# Substitutions in an antibody Fv against a Nitriliruptor DUF6508 protein

The antibody covers a mostly helical surface of the DUF6508 domain-containing protein from Nitriliruptor, where arginines lie among aromatic side chains beside a short loop.

Target sequence: MSETIAGNTGYLGYTGGWAPVCALIEPLERDEPDAIQRLLREAHRSGLVTSFDWPTWMTGRGRELSGHPEQIAGATLEECRRLLVAHVRRDRFVTGHLRAMIDGGEVPTILRRAAELTGNA

Starting antibody: VH: EVQLVESGGGLVQPGGSLRLSCAASGFDIEFRSVHWVRQAPGQGLEWVAYIYGLDGDTSYADSVKGRFTISADTSKNTAYLQMNSLRAEDTAVYYCARVNSRAPSWDSTISFAYWGQGTLVTVSS VL: DIQMTQSPSSLSASVGDRVTITCRASQSISNDLAWYQQKPGKAPKLLIYSTSSLESGVPSRFSGSRSGTDFTLTISSLQPEDFATYYCQQDYGPKIRFTFGQGTKVEIK

Here is the predicted structure of the unmutated complex.
Amino acid sequence: MSETIAGNTGYLGYTGGWAPVCALIEPLERDEPDAIQRLLREAHRSGLVTSFDWPTWMTGRGRELSGHPEQIAGATLEECRRLLVAHVRRDRFVTGHLRAMIDGGEVPTILRRAAELTGNA
Amino acid sequence: EVQLVESGGGLVQPGGSLRLSCAASGFDIEFRSVHWVRQAPGQGLEWVAYIYGLDGDTSYADSVKGRFTISADTSKNTAYLQMNSLRAEDTAVYYCARVNSRAPSWDSTISFAYWGQGTLVTVSS
Amino acid sequence: DIQMTQSPSSLSASVGDRVTITCRASQSISNDLAWYQQKPGKAPKLLIYSTSSLESGVPSRFSGSRSGTDFTLTISSLQPEDFATYYCQQDYGPKIRFTFGQGTKVEIK
């Protein structure tokens, strides 16, 4: 495993990392210049982007969430993190993936749920 | 327009080293993965390695692990393949490639839509 | 590791023939398979992704299908520009890894 020993168990506790990412909801929805690049940079800086078996996770629990805003509305913070990271990692290999997930509302839905759970709403 | 231009190929003796370059244009390698794929003379294609420029994430084929290192200089929009301890079986045309983006679903194959012209590496005494 | 076995290694055909090339995966890979065409001295060209989706600009005489772990590329009516080598490629699994079949050379009869 190339991740830290703690993995990301402390990402809420040592970076406060959701606040800068959740602040990007409106810039992303307005398609502001560089908003996606800012999302990528902030998610990495915040320690949210970690290695895990995201392709397999997206065939199971991730599939139940992706495309289902009502399911995302009940997701845990870790589920929001994993779903966001799956989209971030997919975008490395599929140009336009994040733009599509923002335009379809999925990324904003994830971020709004995370904002509720972390008191950043 | 997406372009990938490989350079740095040449003749080298077994045990030697060589560094290949892949100069990218039309996209930012900081935010996209770049791959190396090689083809030995008269043989098929073999994926070698990738790098993602933002966080330096990499993966290598087993045939090159420990001998090859992929890196990126995002300020030059260029990826590199450092090849050490070269062997005769490393003789190949080395292509730089980028994955496609036209299928927005999770089930879409990650596949290589953009390729450079290739650079020949010959490992011979 | 997932092995991709292509068959045949080569075939001879005439313009107008229906050509079928098969790629077998050593385990289930869902629809995560692409097909490439390569002409001598040129880089590979992506033809088909996700088993059956044609890349932009690829003629409709090319099609892809799947039965279990067997994937098929079909050229319905071979044209002079279709004489080339064809490769399959998979990208399945938790780590980013890519495996190509060994290739099928399509030659003029």

Antibody residues are marked heavy or light, and numbering runs sequentially along each chain. All structures and binding outcomes here come from computational prediction, not measurement.

## Heavy L54F

Heavy Leu54 rests against target Leu40 and His44. What does a larger, aromatic side chain do here?

Prediction: The calculation disfavors this mutant, so the starting design remains the running best. No reliable binding mode emerges; the ring may fit this patch less well than leucine.

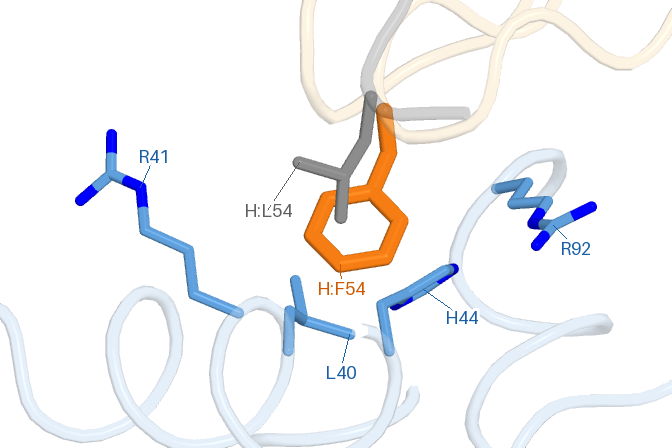
Heavy L54F is overlaid on the earlier pose, with the old side chain gray, the new one orange, and target Leu40, Arg41, His44 and Arg92 blue. The close-ups each come from a single predicted structure, whose polar contacts are dashed; the discussion ignores those that don't recur across predictions.

## Heavy S33T

Heavy Ser33 hydrogen-bonds to the target's Arg92 backbone and touches its Phe93. How does threonine compare?

Prediction: It is expected to strengthen binding and joins the running best. The hydrogen bonds persist and packing extends to target Arg92, although heavy Trp106 loses contact with target His97. The added methyl probably improves the fit.

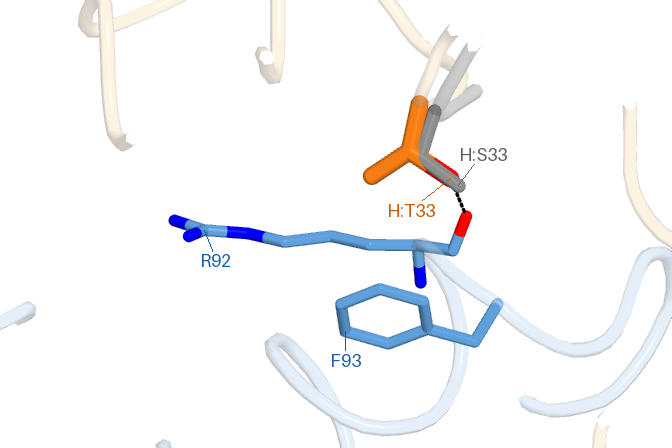
Heavy S33T is shown with target Arg92 and Phe93.

## Heavy E30Y, D55M and S105G

Heavy Glu30 and Asp55 form salt bridges with target Arg41 and Arg92, respectively, while heavy Ser105 bonds through its backbone to target Arg90. What follows from replacing all three?

Prediction: The mutant is strongly disfavored and is dropped, with no dependable placement on the target. Lost charge pairing or a looser glycine-containing loop could contribute.

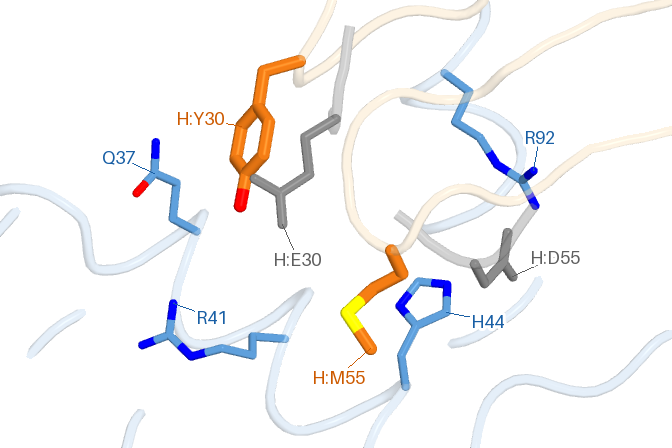
Heavy D55M and E30Y appear with target Gln37, Arg41, His44 and Arg92.

## Heavy N100D

Heavy Asn100 only grazes target Phe93, Val94 and Thr95. Does a negative charge matter here?

Prediction: Computed binding is about the same, and the running best stands. The aspartate hydrogen-bonds to target Thr95, including its backbone, but heavy Arg32 and Thr33 lose hydrogen bonds, possibly cancelling the gain.

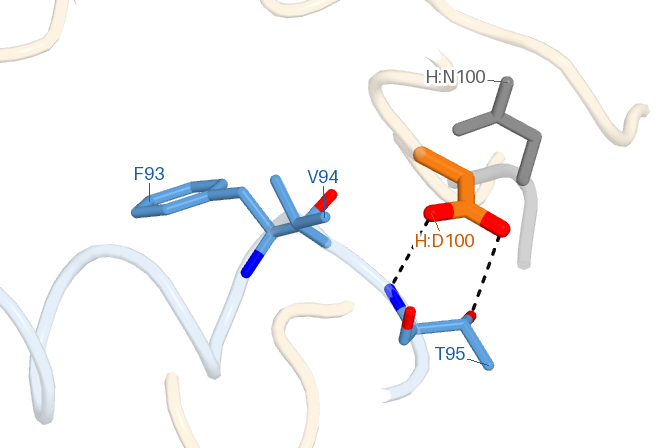
Heavy N100D is shown with target Phe93, Val94 and Thr95.

## Light P94K

Light Pro94 skims target Asp53, Pro55 and Thr56. How does a flexible, positive lysine fare?

Prediction: The calculation has no clear preference, so proline stays. Lysine packs against target Asp53 without forming a salt bridge, perhaps too peripheral a contact to matter.

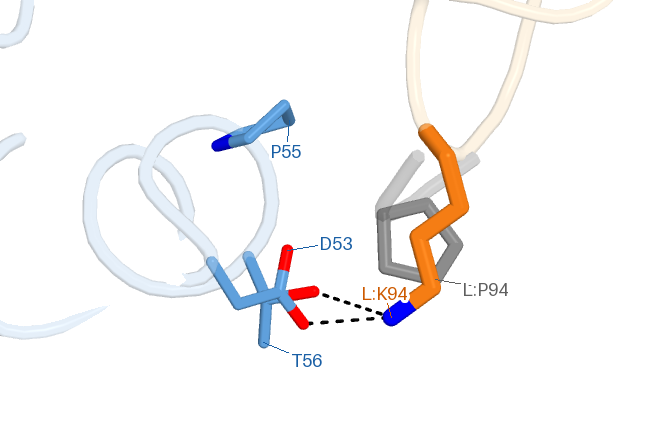
Light P94K appears with target Asp53, Pro55 and Thr56.

## Heavy R32Q with light G93M and P94K

Heavy Arg32 pairs with target Asp91 and hydrogen-bonds to target Thr95, while light Gly93 and Pro94 brush target Pro55. What does this combination do?

Prediction: It stabilizes the modelled complex, and all three substitutions carry forward. Heavy Gln32 keeps the hydrogen bond without the salt bridge, heavy Trp106 regains target His97, and the new light residues make little contact. Removing a positive charge near the target's arginines may help, but no substitution can be credited alone.

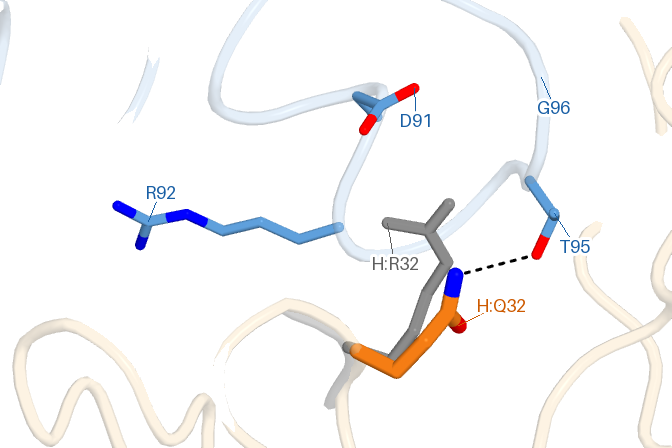
Heavy R32Q is shown with target Asp91, Arg92, Thr95 and Gly96.

## Heavy V99T

Heavy Val99 lies against target Phe93. What happens when a hydroxyl replaces one methyl?

Prediction: Favored by the calculation, this mutant becomes the running best. Threonine keeps the packing and hydrogen-bonds to the target's Phe93 backbone, while heavy Gln32 gains a bond to the target's Arg92 backbone. A polar group on a similar shape likely suits this exposed main chain.

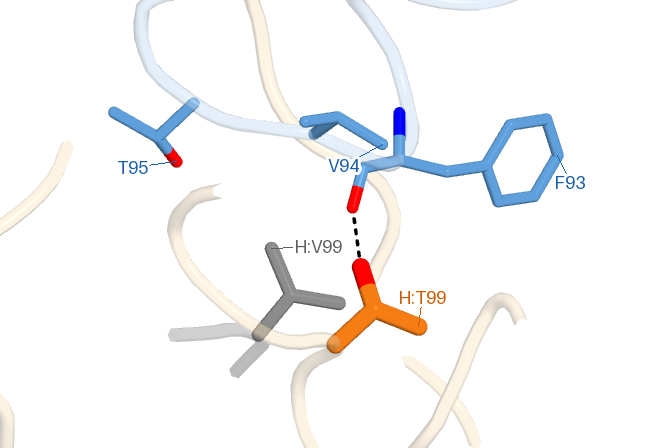
Heavy V99T appears with target Phe93, Val94 and Thr95.

## Heavy T33N

Heavy Thr33 contacts target Arg92 and Phe93, bonding to the former's backbone. How does an amide side chain compare?

Prediction: Modelled stability is essentially unchanged, so threonine remains. Asparagine keeps the packing and backbone pairing but loses the side-chain bond; a new contact between light Met93 and target Trp54 may compensate.

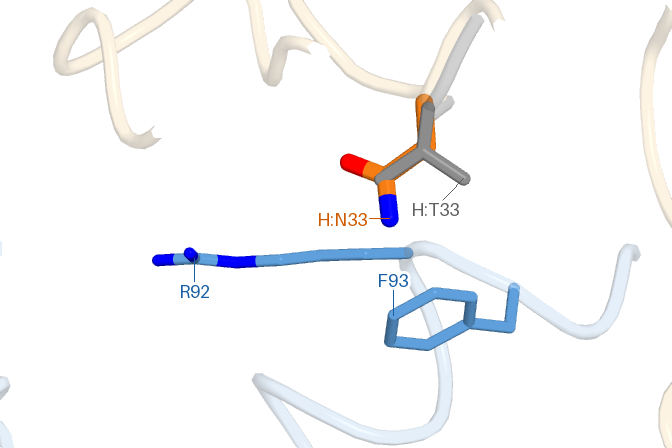
Heavy T33N is shown with target Arg92 and Phe93.

## Heavy Q32D, T33S, Y52H and W106L

Heavy Gln32, Thr33 and Tyr52 all engage target Arg92. Heavy Trp106 nestles among target Trp54, Met58, Ala86, His87, Arg90 and His97 and bonds to target Ser66. What if all four change?

Prediction: Binding is predicted to weaken greatly, and the mutant is set aside without a credible bound structure. Leucine probably underfills the tryptophan's pocket, though the other substitutions may share responsibility.

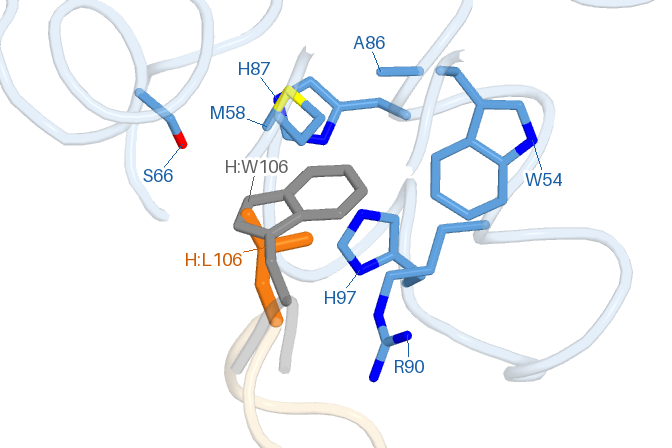
Heavy W106L appears with target Trp54, Met58, Ser66, Ala86, His87, Arg90 and His97.

## Heavy E30D, F31W and T99L with light F98R

Heavy Glu30 pairs with target Arg41, heavy Phe31 covers target Gln37 and Leu40, and heavy Thr99 and light Phe98 meet target Phe93. How do their replacements fare?

Prediction: The calculation heavily disfavors them, and none is kept. The binding geometry is uncertain, but arginine beside target Phe93 and the loss of threonine's hydroxyl are plausible costs.

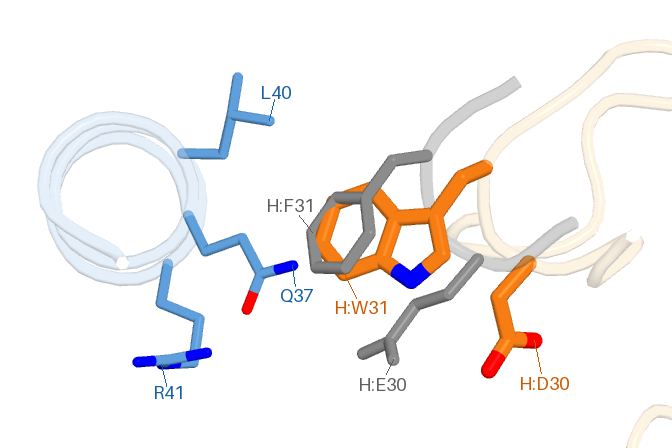
Heavy F31W and E30D are shown with target Gln37, Leu40 and Arg41.

## Heavy E30A, D55N, N100D and S105K

Heavy Glu30 and Asp55 pair with target Arg41 and Arg92, heavy Asn100 brushes the target's loop, and heavy Ser105 bonds to target Arg90. What does redistributing charge do?

Prediction: Expected binding hardly shifts, leaving the running best in place. Both salt bridges vanish, heavy Lys105 keeps the backbone bond, and heavy Asp100 bonds to target Phe93 and Thr95. Gains may balance losses.

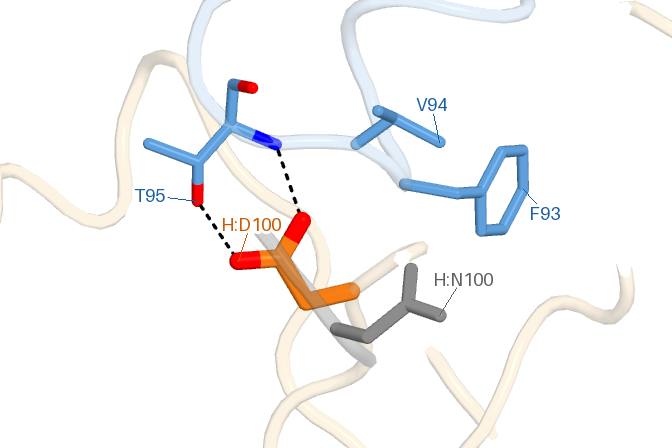
Heavy N100D appears with target Phe93, Val94 and Thr95.

## Heavy Q32F

Heavy Gln32 hydrogen-bonds to target Thr95 and the target's Arg92 backbone. What does phenylalanine do in its place?

Prediction: This substitution is predicted to destabilize the complex sharply and is discarded. The ring scarcely reaches either residue and cannot replace the hydrogen bonds, suggesting that this site needs a polar partner.

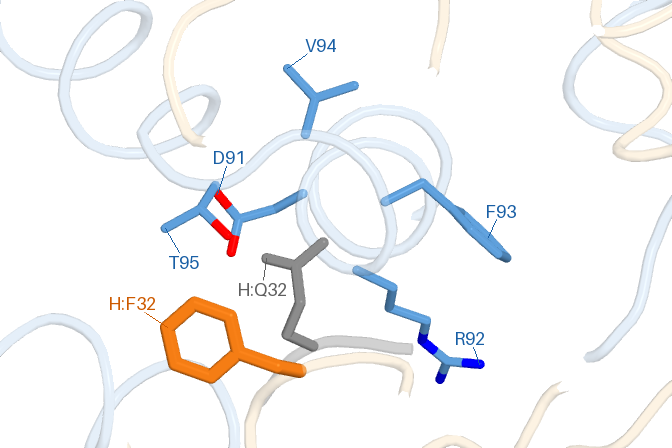
Heavy Q32F is shown with target Asp91, Arg92, Phe93, Val94 and Thr95.

## Heavy Y52D, T99I and I110S

Heavy Tyr52 leans on target Arg92, while heavy Thr99 and Ile110 contact target Phe93. What comes of rearranging polar and nonpolar groups here?

Prediction: Computed binding is much weaker, so the running best holds. Heavy Asp52 gains a salt bridge to target Arg89, and heavy Ser110 bonds to the target's Phe93 backbone. However, heavy positions 32, 33 and 99 lose hydrogen bonds and the packing of heavy Ile110 disappears, which likely outweighs the gains.

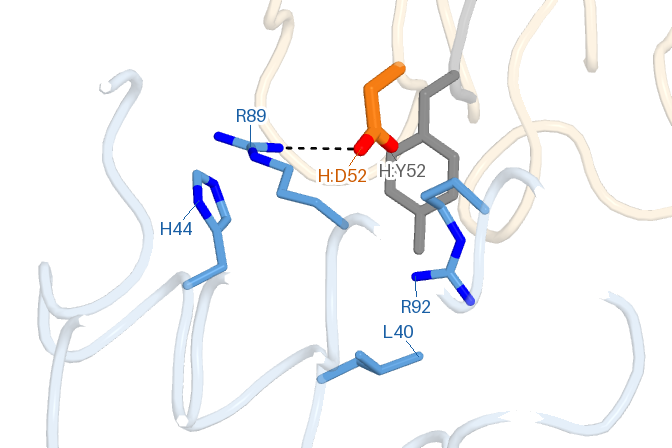
Heavy Y52D appears with target Leu40, His44, Arg89 and Arg92.

## Heavy N100D and S105H with light K94A and I96N

Heavy Asn100 grazes the target's loop, and heavy Ser105 bonds to target Arg90. Light Lys94 brushes target Asp53, and light Ile96 rests on target Pro55. How does this set perform?

Prediction: The calculation favors it, making it the running best. Heavy Asp100 bonds to target Phe93 and Thr95, heavy His105 keeps the backbone bond, and the new light residues make little contact. Heavy Asp107 gains a salt bridge to target Arg63, and heavy Ile110 reaches target Arg90. Since heavy N100D alone is neutral in an earlier background, the benefit may depend on the combination.

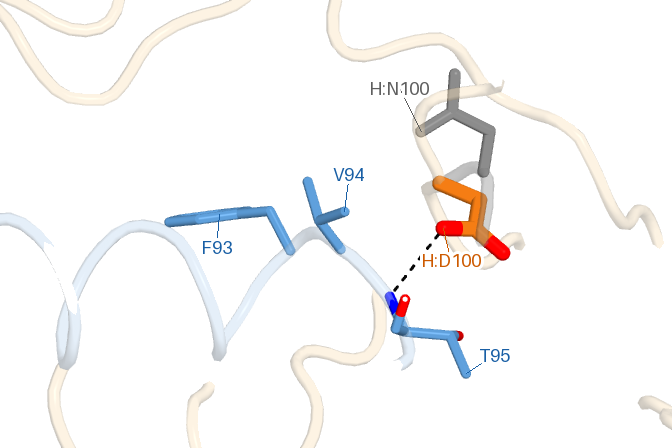
Heavy N100D is shown with target Phe93, Val94 and Thr95.

## Heavy E30Y, H105D and I110E

Heavy Glu30 pairs with target Arg41, heavy His105 bonds to target Arg90, and heavy Ile110 sits against target Arg90, Phe93 and Val94. What do a tyrosine and two acids do?

Prediction: They are expected to weaken binding severely and are not retained. No trustworthy pose results; burying glutamate against nonpolar side chains is one possible cause.

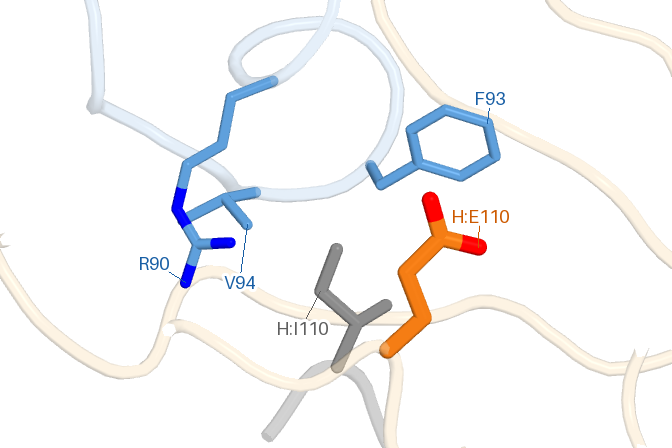
Heavy I110E is overlaid on the earlier pose with target Arg90, Phe93 and Val94.

## The resulting design

The overall best carries heavy R32Q, S33T, V99T, N100D and S105H with light G93M, P94A and I96N. The calculation strongly favors it over the start and models its interface with confidence.

Final antibody: VH: EVQLVESGGGLVQPGGSLRLSCAASGFDIEFQTVHWVRQAPGQGLEWVAYIYGLDGDTSYADSVKGRFTISADTSKNTAYLQMNSLRAEDTAVYYCARTDSRAPHWDSTISFAYWGQGTLVTVSS VL: DIQMTQSPSSLSASVGDRVTITCRASQSISNDLAWYQQKPGKAPKLLIYSTSSLESGVPSRFSGSRSGTDFTLTISSLQPEDFATYYCQQDYMAKNRFTFGQGTKVEIK

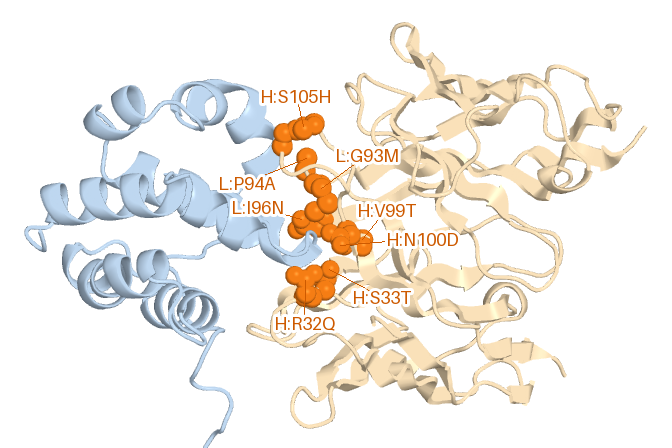
The final complex shows the target in pale blue and the antibody in pale orange, with side chains that differ from the start as orange spheres.

## What this target wants

The predictions favor nonpolar packing around target Phe93, supplied by heavy Tyr50 and Ile110 and light Phe98, together with hydrogen bonds along target Asp91 to Thr95. Those bonds come from glutamine at heavy 32, threonine or asparagine at heavy 33, threonine at heavy 99 and, in combination, aspartate at heavy 100.

They also favor keeping leucine at heavy 54 and, on evidence from grouped substitutions only, tryptophan at heavy 106 and tyrosine at heavy 52. Acids at heavy 30, 55, 57 and 107 meet the target's arginines, although the first two are dispensable in one combination.

The calculations argue against phenylalanine at heavy 32 or 54 and, less certainly, against placing charges in the packing around target Phe93 or trading backbone hydrogen bonds for extra salt bridges.